# Tuning a minibinder against a Clostridium transcriptional regulator

The surface this binder covers on its target, a transcriptional regulator from Clostridium, combines a loop at the N-terminus with the exposed faces of nearby helices. Leucine, methionine and valine side chains make up much of it, with acidic and polar groups around them. The binder is a 76-residue minibinder that engages it mainly through two helices.

Target sequence: MPEVLFNKNDYKMLESLIERECNAPAASLTIKQLMRITEMSLSKIRSVKDNFILMNFIAEGSKDGNSKTYYITQQGVEHFKLVFGFDDKKINEMIDNFKKAYGEEE

Starting binder: QLSEAEILQIEYKIAQILLRFLISFMRENGDDDDSEETRKIVRELIPLVTRFMIRILRQLRKLKKEDGFDFEIIVN

Co-folded model of the target and the binder:
């Protein structure tokens, strides 16, 4: 049976990062925090995390002690908006803030 | 014979299939020395195909907003 690229539960990781405004290296979450929020198993969340890093939807942030952390990128926020068809003020503001923080044109 | 929206939906499905194949390749060939050169190429290709997929999604959303065209974006 062919493996599905992502399902609705996988996008809970992106949703969690958006809701908590984890969009910079200093504003990021550990795997344990993401497991708690998304209720995914360790195996599942590691797989989703690895795939989202490859696609540049999330990136590694500042370490929290010895634990790696992750935050959502501009590409991740835009993908989430496009997949679910959100025209949400919070999401649009986050995209605009990315554009301001990383240059005049993107 | 096919509309612009139907062509975009086909392209979206092709991009998803390609991404699934490329991501599966990276998982199955982790630290294998025989595949190192291929893995470097695939690691560079995944972001490019992802950007292409996102561009298709933008176009599909634009058609829905402007023309009221109803379409399905596959999220499983």
């Amino acid at each position: 049976m062919p493996e599905v690229l992502f399902n609705k539960n996988d996008y809970k990781m992106l949703e969690s990062l958006i809701e908590r405004e984890c969009n910079a290296p200093a504003a990021s979450l550990t795997i344990k925090q993401l497991m708690r929020i998304t209720e995914m198993s360790l195996s599942k969340i590691r797989s989703v995390k690895d795939n989202f890093i490859l696609m540049n939807f999330i990136a590694e942030g500042s370490k929290d002690g010895n634990s790696k952390t992750y935050y959502i990128t501009q590409q991740g926020v835009e993908h989430f908006k496009l997949v679910f068809g959100f025209d949400d003020k919070k999401i649009n503001e986050m995209i605009d803030n990315f554009k301001k923080a990383y240059g005049e044109e993107e | 014979q096919l509309s612009e929206a139907e062509i975009l939906q086909i392209e979206y499905k092709i991009a998803q299939i390609l991404l699934r194949f490329l991501i599966s390749f990276m998982r199955e060939n982790g630290d294998d020395d025989d595949s190192e050169e291929t893995r470097k190429i695939v690691r560079e290709l995944i972001p490019l195909v992802t950007r292409f997929m996102i561009r298709i999604l933008r176009q599909l959303r634009k058609l829905k907003k402007e023309d009221g065209f109803d379409f399905e974006i596959i999220v499983n």

Every structure and binding effect here comes from computation, so none is an experimental finding.

At the start, binder helix 1 runs from the target's Glu3 and Leu5 across to its Asn51, Leu54 and Met55. Helix 2 continues from that patch toward the target's Glu78 and Leu82. All mutations are in the binder, and each variant is built on and compared with the reference, meaning the best design so far.

## Helix 2 and the target's helical faces

The predicted verdict on I54K is greatly improved binding. The binder's Ile54 rests against target Gln75 and His79, a polar setting for a hydrocarbon side chain, whereas Lys54 forms a salt bridge with target Glu78. That charge pairing is the likely source of the gain. Elsewhere, binder Gln16 picks up target Val4 and Leu5, while binder Ile46 loses Leu54 and Met55. This variant becomes the reference.

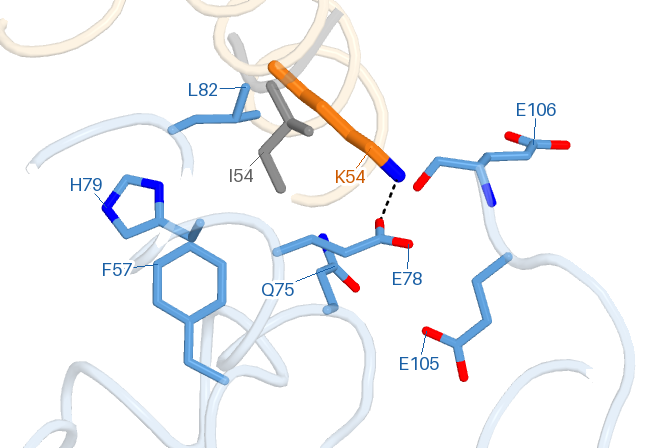
I54K beside target Gln75, Glu78 and His79, with the old side chain gray, the new one orange and target residues blue, as in all the close-ups. The close-ups each come from a single predicted structure, whose polar contacts are dashed; a bond that most other predictions lack is treated as absent in the text.

Where I23V, R58K and R61N are made together, predicted affinity is roughly preserved. Val23 keeps target Asn51 and Leu54 but gives up Leu5 and Met55. Lys58 lies on target Leu82 as the arginine does, and Asn61 still hydrogen-bonds to that residue's backbone, though it no longer reaches Val83 or Gly85. The shorter side chains seem to be tolerated as a set, but the reference stays.

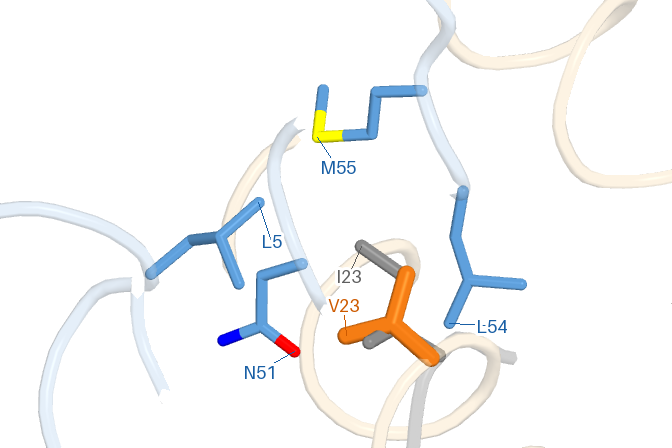
I23V with target Leu5, Asn51, Leu54 and Met55.

## The target's N-terminal loop and the binder's flanks

Give the reference Q16S, and the binder is predicted to bind much less readily. Gln16 lies against target Val4 and Leu5 and hydrogen-bonds to the Leu5 backbone. The serine variant has no reliably modelled placement, so there are no new contacts to compare. Perhaps, in this background, serine is too short to hold the loop. The mutation is not kept.

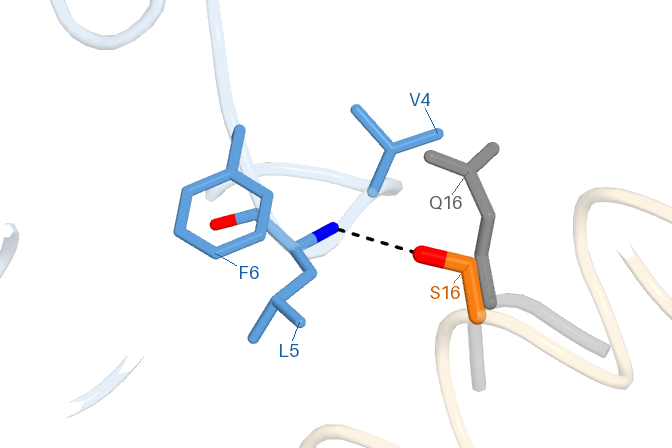
Q16S next to target Val4, Leu5 and Phe6.

On this prediction, Q16S with R61N would make binding weaker. Here a complex can be inspected, and Ser16 only grazes target Val4 and Leu5, which fits the idea of insufficient reach. Asn61 keeps just its hydrogen bond to the backbone of target Leu82, and binder Met53 leaves target His79. The contacts do not explain why the pair suffers less than Q16S alone. The reference is unchanged.

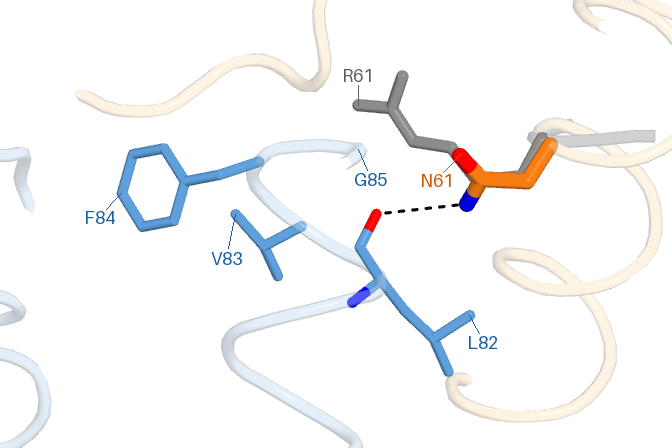
R61N beside target Leu82, Val83, Phe84 and Gly85.

For I23Y, R61A and N76I, the computed verdict is sharply reduced binding, with no dependable bound arrangement. Ile23 sits among target Leu5, Asn51, Leu54 and Met55, where a tyrosine may be too bulky. Ala61 also lacks a side chain able to hydrogen-bond to the target backbone, while loop residue Asn76 only brushes target Lys8 to begin with. The blame cannot be divided, and all three are dropped.

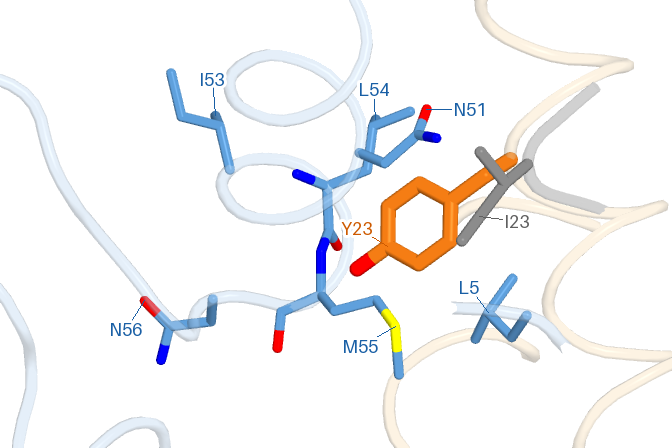
I23Y overlaid on the reference pose, near target Leu5, Asn51, Leu54 and Met55.

Where K62E and I73G are made, modelled affinity falls steeply and the binder's position becomes uncertain. The contacts say little about why: Lys62 on helix 2 has no lasting partner on the target, and loop residue Ile73 only skims target Leu82 and Val83. Glycine might loosen the binder's loop, or the added negative charge might suit this acidic target poorly. Neither mutation is kept.

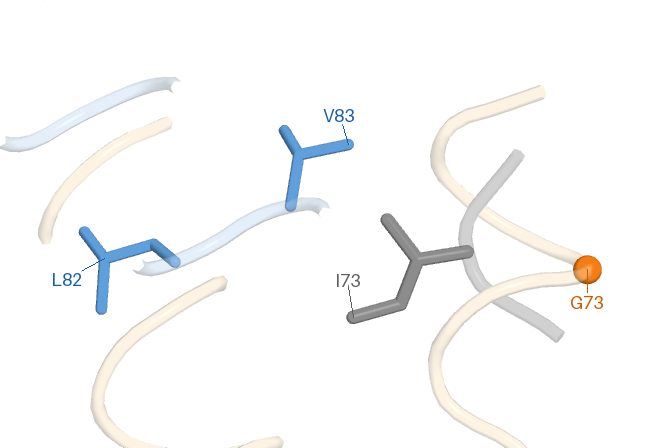
I73G overlaid on the reference pose, with target Leu82 and Val83.

## Helix 1 and the patch around target Met55

With I17S and L19A, the binder is expected to bind the target more readily. Ile17 makes only glancing contact with target Glu3, and Ser17 has no consistent partner. Leu19 presses on target Leu5 and Met55, which Ala19 hardly reaches. However, binder Met53 now trades His79 for those same two target residues, and binder Ile46 regains Met55. One reading is that alanine makes room for helix 2 to settle onto the patch, although the two mutations are not tested separately. Both enter the reference.

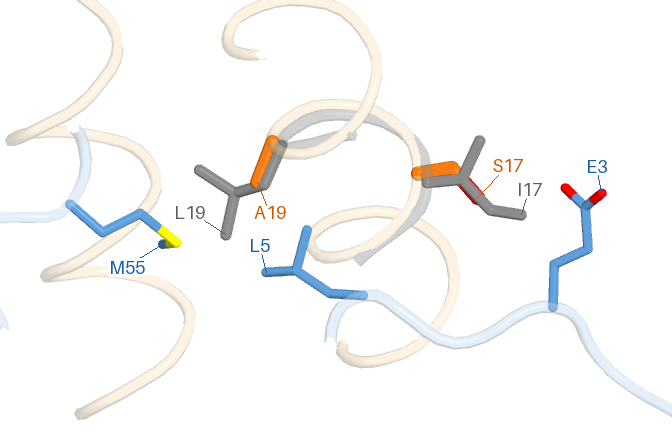
L19A and I17S with target Glu3, Leu5 and Met55.

By this prediction, K13H with I23E would make binding far weaker, and no trustworthy complex emerges. Lys13 has only marginal contact with target Pro2, whereas Ile23 covers target Asn51, Leu54 and Met55. Glutamate is therefore the likelier culprit, since burying a charge against leucine and methionine costs it its water without supplying a counter-charge. The pair is discarded.

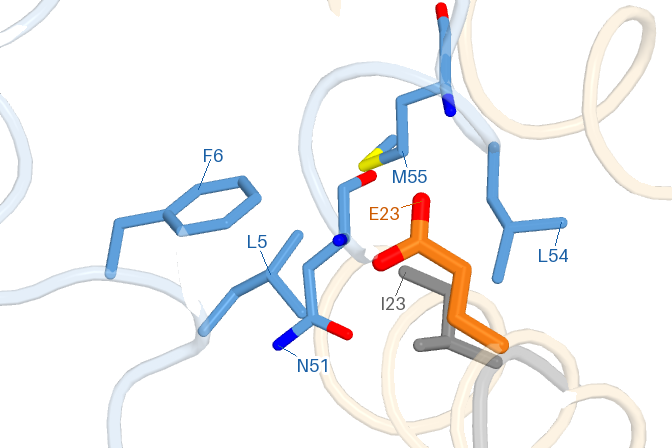
I23E overlaid on the reference pose, among target Leu5, Phe6, Asn51, Leu54 and Met55.

The predicted verdict on D34K is essentially unchanged binding. Neither aspartate nor lysine at this loop position holds a contact with the target, which probably explains why reversing the charge matters so little. Binder Gln16 gains target Val4, and binder Arg20 loses its salt bridge to target Glu3, with no net effect. The reference keeps Asp34.

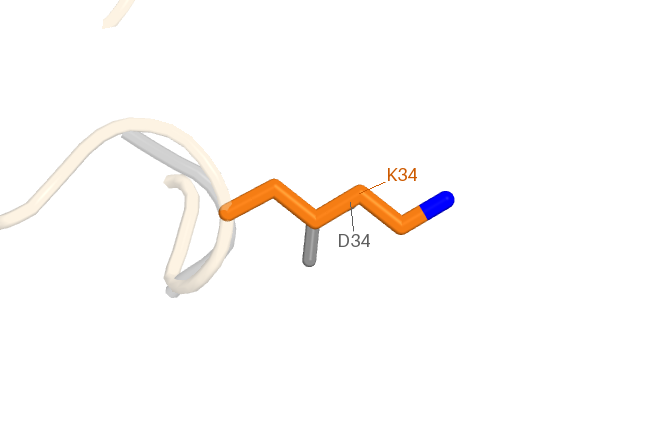
D34K, with no target residue close enough to be drawn.

Where R27H, M53H and L57I are combined, predicted affinity drops a long way, and the model cannot place the binder with confidence. Arg27 on helix 1 hydrogen-bonds to target Ser47 and Asn51 and pairs with Asp50. On helix 2, Met53 covers target Leu5 and Met55, and Leu57 lies on target Leu82. Histidine is shorter than arginine and more polar than methionine, and isoleucine branches closer to the backbone than leucine, so any of the three could disturb the fit. None is retained.

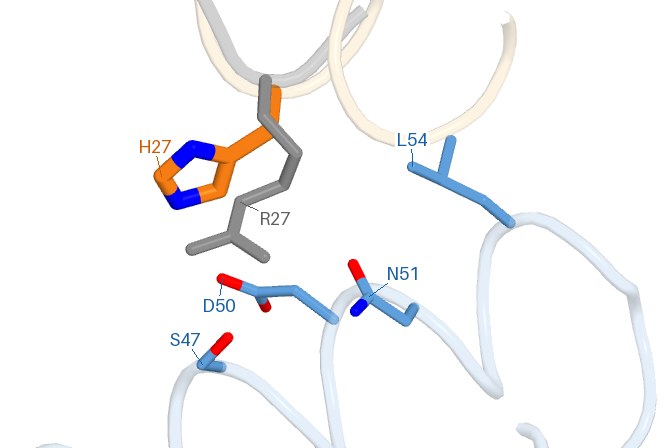
R27H overlaid on the reference pose, by target Ser47, Asp50, Asn51 and Leu54.

Add I23F and I46P, and the binder is predicted to bind far less readily. Phe23 actually touches more of the target than isoleucine does, adding Leu5 and Phe6, while Pro46 shifts from target Met55 to Leu54. Meanwhile binder Arg20 loses target Glu3, and binder Arg27 loses its bond to the Ser47 backbone. The ring may push helix 1 out of place, or proline, which lacks a backbone NH, may distort helix 2. The reference stands.

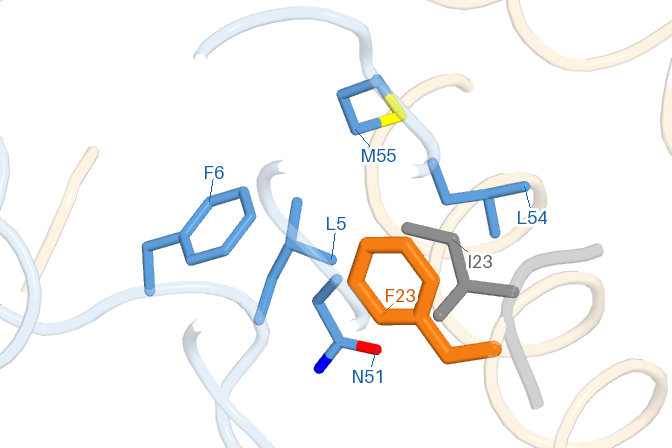
I23F with target Leu5, Phe6, Asn51, Leu54 and Met55.

## Polar edges and the packing beside them

On this prediction, R27K would make binding about the same. Lys27 keeps the hydrogen bonds to target Asn51 and the Ser47 backbone, but loses arginine's salt bridge to Asp50 and its packing against Leu54. Binder Arg20's bridge to target Glu3 also disappears. This suggests that neither salt bridge is essential and that another long, basic side chain can serve here. Arg27 remains in the reference.

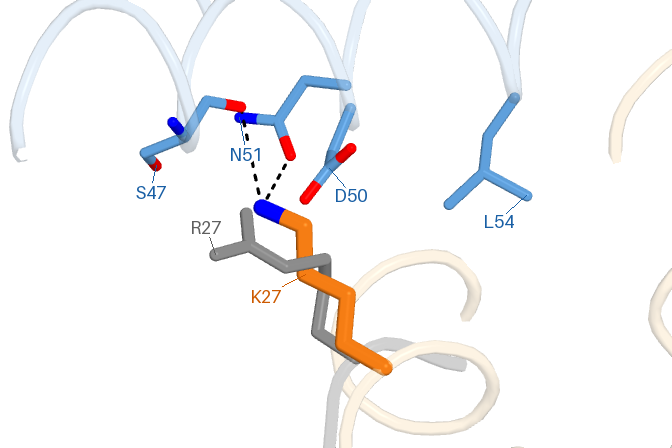
R27K beside target Ser47, Asp50, Asn51 and Leu54.

The computed verdict on I46V, R51S and I73L is reduced binding. Val46 keeps target Met55 and adds Leu54. Ser51 gives up arginine's faint contact with target Glu106, and position 73 has no stable target contact before or after. The clearest loss is indirect, as binder Arg27 lets go of target Ser47 altogether. That may reflect a shift in how the binder sits, but it cannot be traced to one mutation. The variant is set aside.

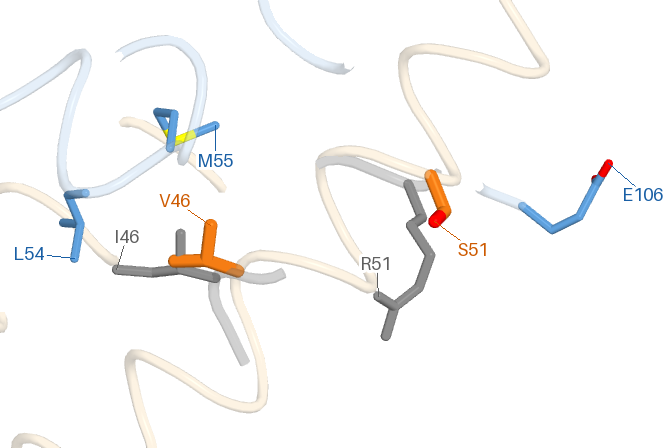
I46V and R51S with target Leu54, Met55 and Glu106.

Where K54S and L57M are made, affinity is expected to fall heavily, and no convincing binding geometry is found. Lys54 pairs with target Glu78 and hydrogen-bonds to the backbone of Glu106, and serine has neither its charge nor its reach. Given the earlier result for I54K, that is the natural suspect, although replacing Leu57 on target Leu82 could contribute. Lys54 and Leu57 stay.

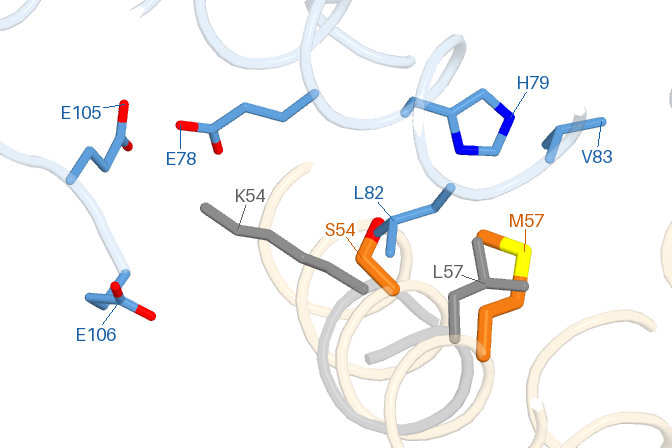
K54S and L57M near target Glu78, His79, Leu82, Val83 and Glu106.

Carrying A19F, R20P and I74P, the binder is predicted to bind much less readily, with no well-defined position on the target. Phe19 puts a large ring where alanine just reaches target Leu5 and Met55. Pro20 removes the arginine that pairs with target Glu3 and probably kinks helix 1. Ile74, in the loop, has only a light touch on target Phe6. Crowding and backbone strain are both plausible, and nothing is carried forward.

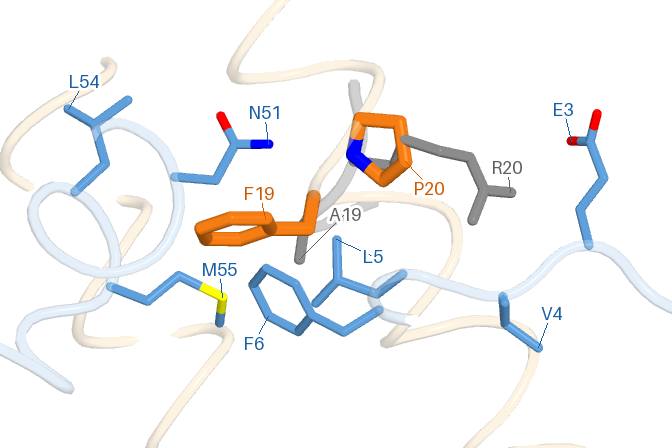
A19F and R20P overlaid on the reference pose, with target Glu3, Val4, Leu5 and Met55.

According to the prediction, A19I with I73V would make binding weaker. Ile19 restores packing on target Leu5 and Met55, and Val73, like the isoleucine it replaces, holds no target contact. Yet binder Gln16 loses its hydrogen bond to the Leu5 backbone, and binder Arg27 stops packing against target Asp50 and Leu54. Bulk at position 19 may prop helix 1 away from the surface, which would fit the earlier variants there. The reference keeps Ala19.

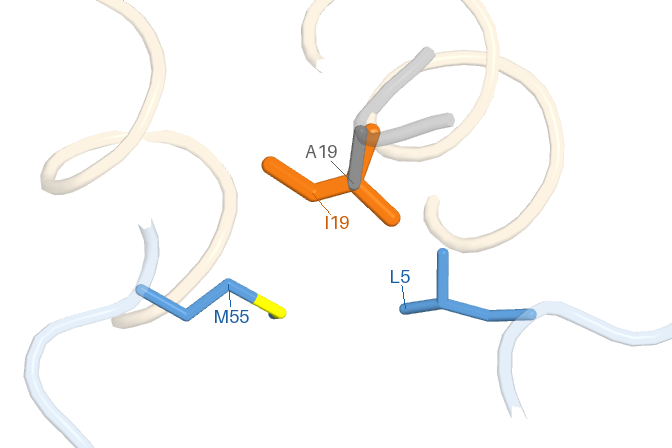
A19I against target Leu5 and Met55.

## Along both binder helices

The predicted verdict on Q16S, I23V and R61N together is improved binding. Ser16 keeps the hydrogen bond to the backbone of target Leu5 and packs against Val4 instead of Leu5. Val23 retains target Asn51, Leu54 and Met55 and adds Leu5, while Asn61 keeps only the Leu82 backbone bond. Binder Lys13 now reaches target Met1 and Val4, and binder Ala19 settles on Met55.

Q16S is predicted to hurt in the earlier background, so its effect evidently depends on its neighbors. With Ser17, Ala19 and Val23 present, helix 1 may sit close enough for a serine to reach the loop. All three mutations enter the reference.

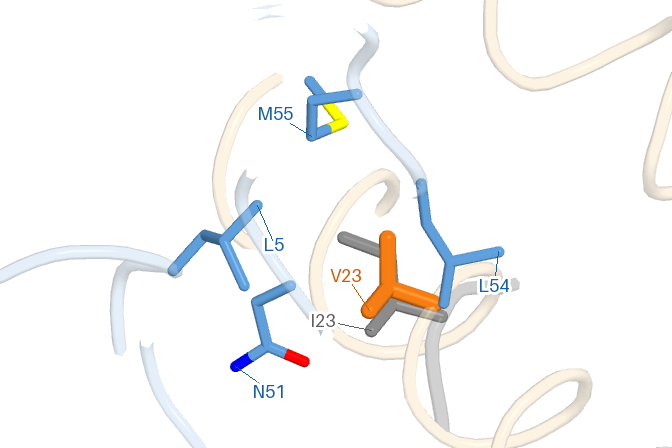
I23V among target Leu5, Asn51, Leu54 and Met55.

Where Y12R, S17G and L57A are made, computed affinity declines sharply and the binding mode is left unresolved. Tyr12 only grazes target Tyr11, His79 and Val83. Ser17 by now touches target Pro2 and hydrogen-bonds to the Glu3 backbone, and Leu57 covers target Leu82 and Val83. Glycine could destabilize helix 1, and alanine would remove most of that hydrophobic cover, so there is more than one likely cause. The reference holds.

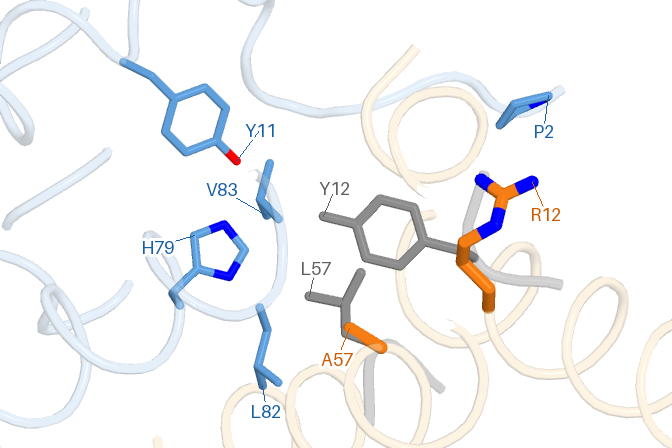
L57A and Y12R with target Pro2, Tyr11, His79, Leu82 and Val83.

With K13I, R20M and I73W, the binder is modelled as binding less readily. Ile13 touches target Pro2 instead of Met1 and Val4. Met20 still lies along target Glu3 and Leu5 and adds Val4, but cannot form the salt bridge. Trp73 finds no lasting partner, and binder Leu57 loses target Val83. Since the Glu3 bridge also vanishes with D34K and R27K at no predicted cost, its loss is probably not the whole explanation. These mutations are not kept.

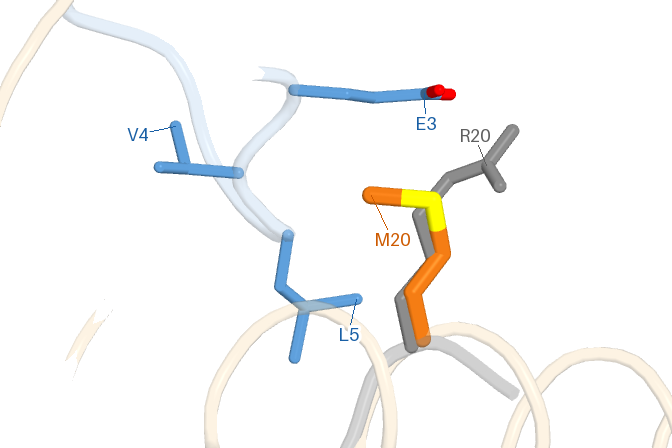
R20M beside target Glu3, Val4 and Leu5.

## What this surface asks of a binder

The best design overall carries Q16S, I17S, L19A, I23V, I54K and R61N. It has a confidently modelled interface and is predicted to bind far better than the starting binder.

Final binder: QLSEAEILQIEYKIASSLARFLVSFMRENGDDDDSEETRKIVRELIPLVTRFMKRILRQLNKLKKEDGFDFEIIVN

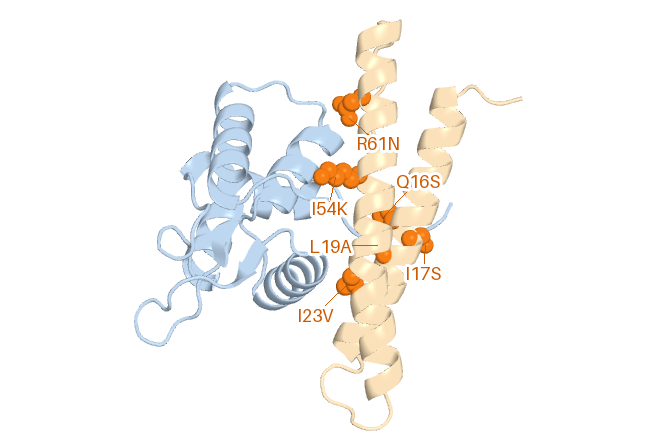
The whole final complex, with the target pale blue, the binder pale orange and the side chains that differ from the start as orange spheres.

The predictions most clearly favor lysine at binder position 54, facing target Glu78, the only gain isolated by a single mutation. Nearby, Arg58 also pairs with Glu78, Leu57 covers target Leu82 and Val83, and asparagine at 61 is enough to bond to the Leu82 backbone. Every variant that replaces Leu57 fares much worse, though always alongside other mutations. In the binder's loop, Val75 rests on target Tyr11 and Val83, and Glu72 pairs with target Lys8.

Over target Leu5, Leu54 and Met55, the predictions favor compact nonpolar side chains: alanine at binder position 19 and valine or isoleucine at 23, supported by Met26, Ile46, Thr50 and Met53. Position 27 accepts arginine or lysine. Along the target's N-terminal loop, serines at 16 and 17 hydrogen-bond to the backbone, flanked by Lys13 and Arg20, but Ser16 is favored only once its neighbors are also small.

The things to avoid, all inferred from combined mutations, are bulk at 19, an aromatic ring or an acid at 23, a short uncharged residue at 54, and proline or glycine in the contacting helices. On this target, the predictions reward well-placed charge and a close fit more than extra contact from larger side chains.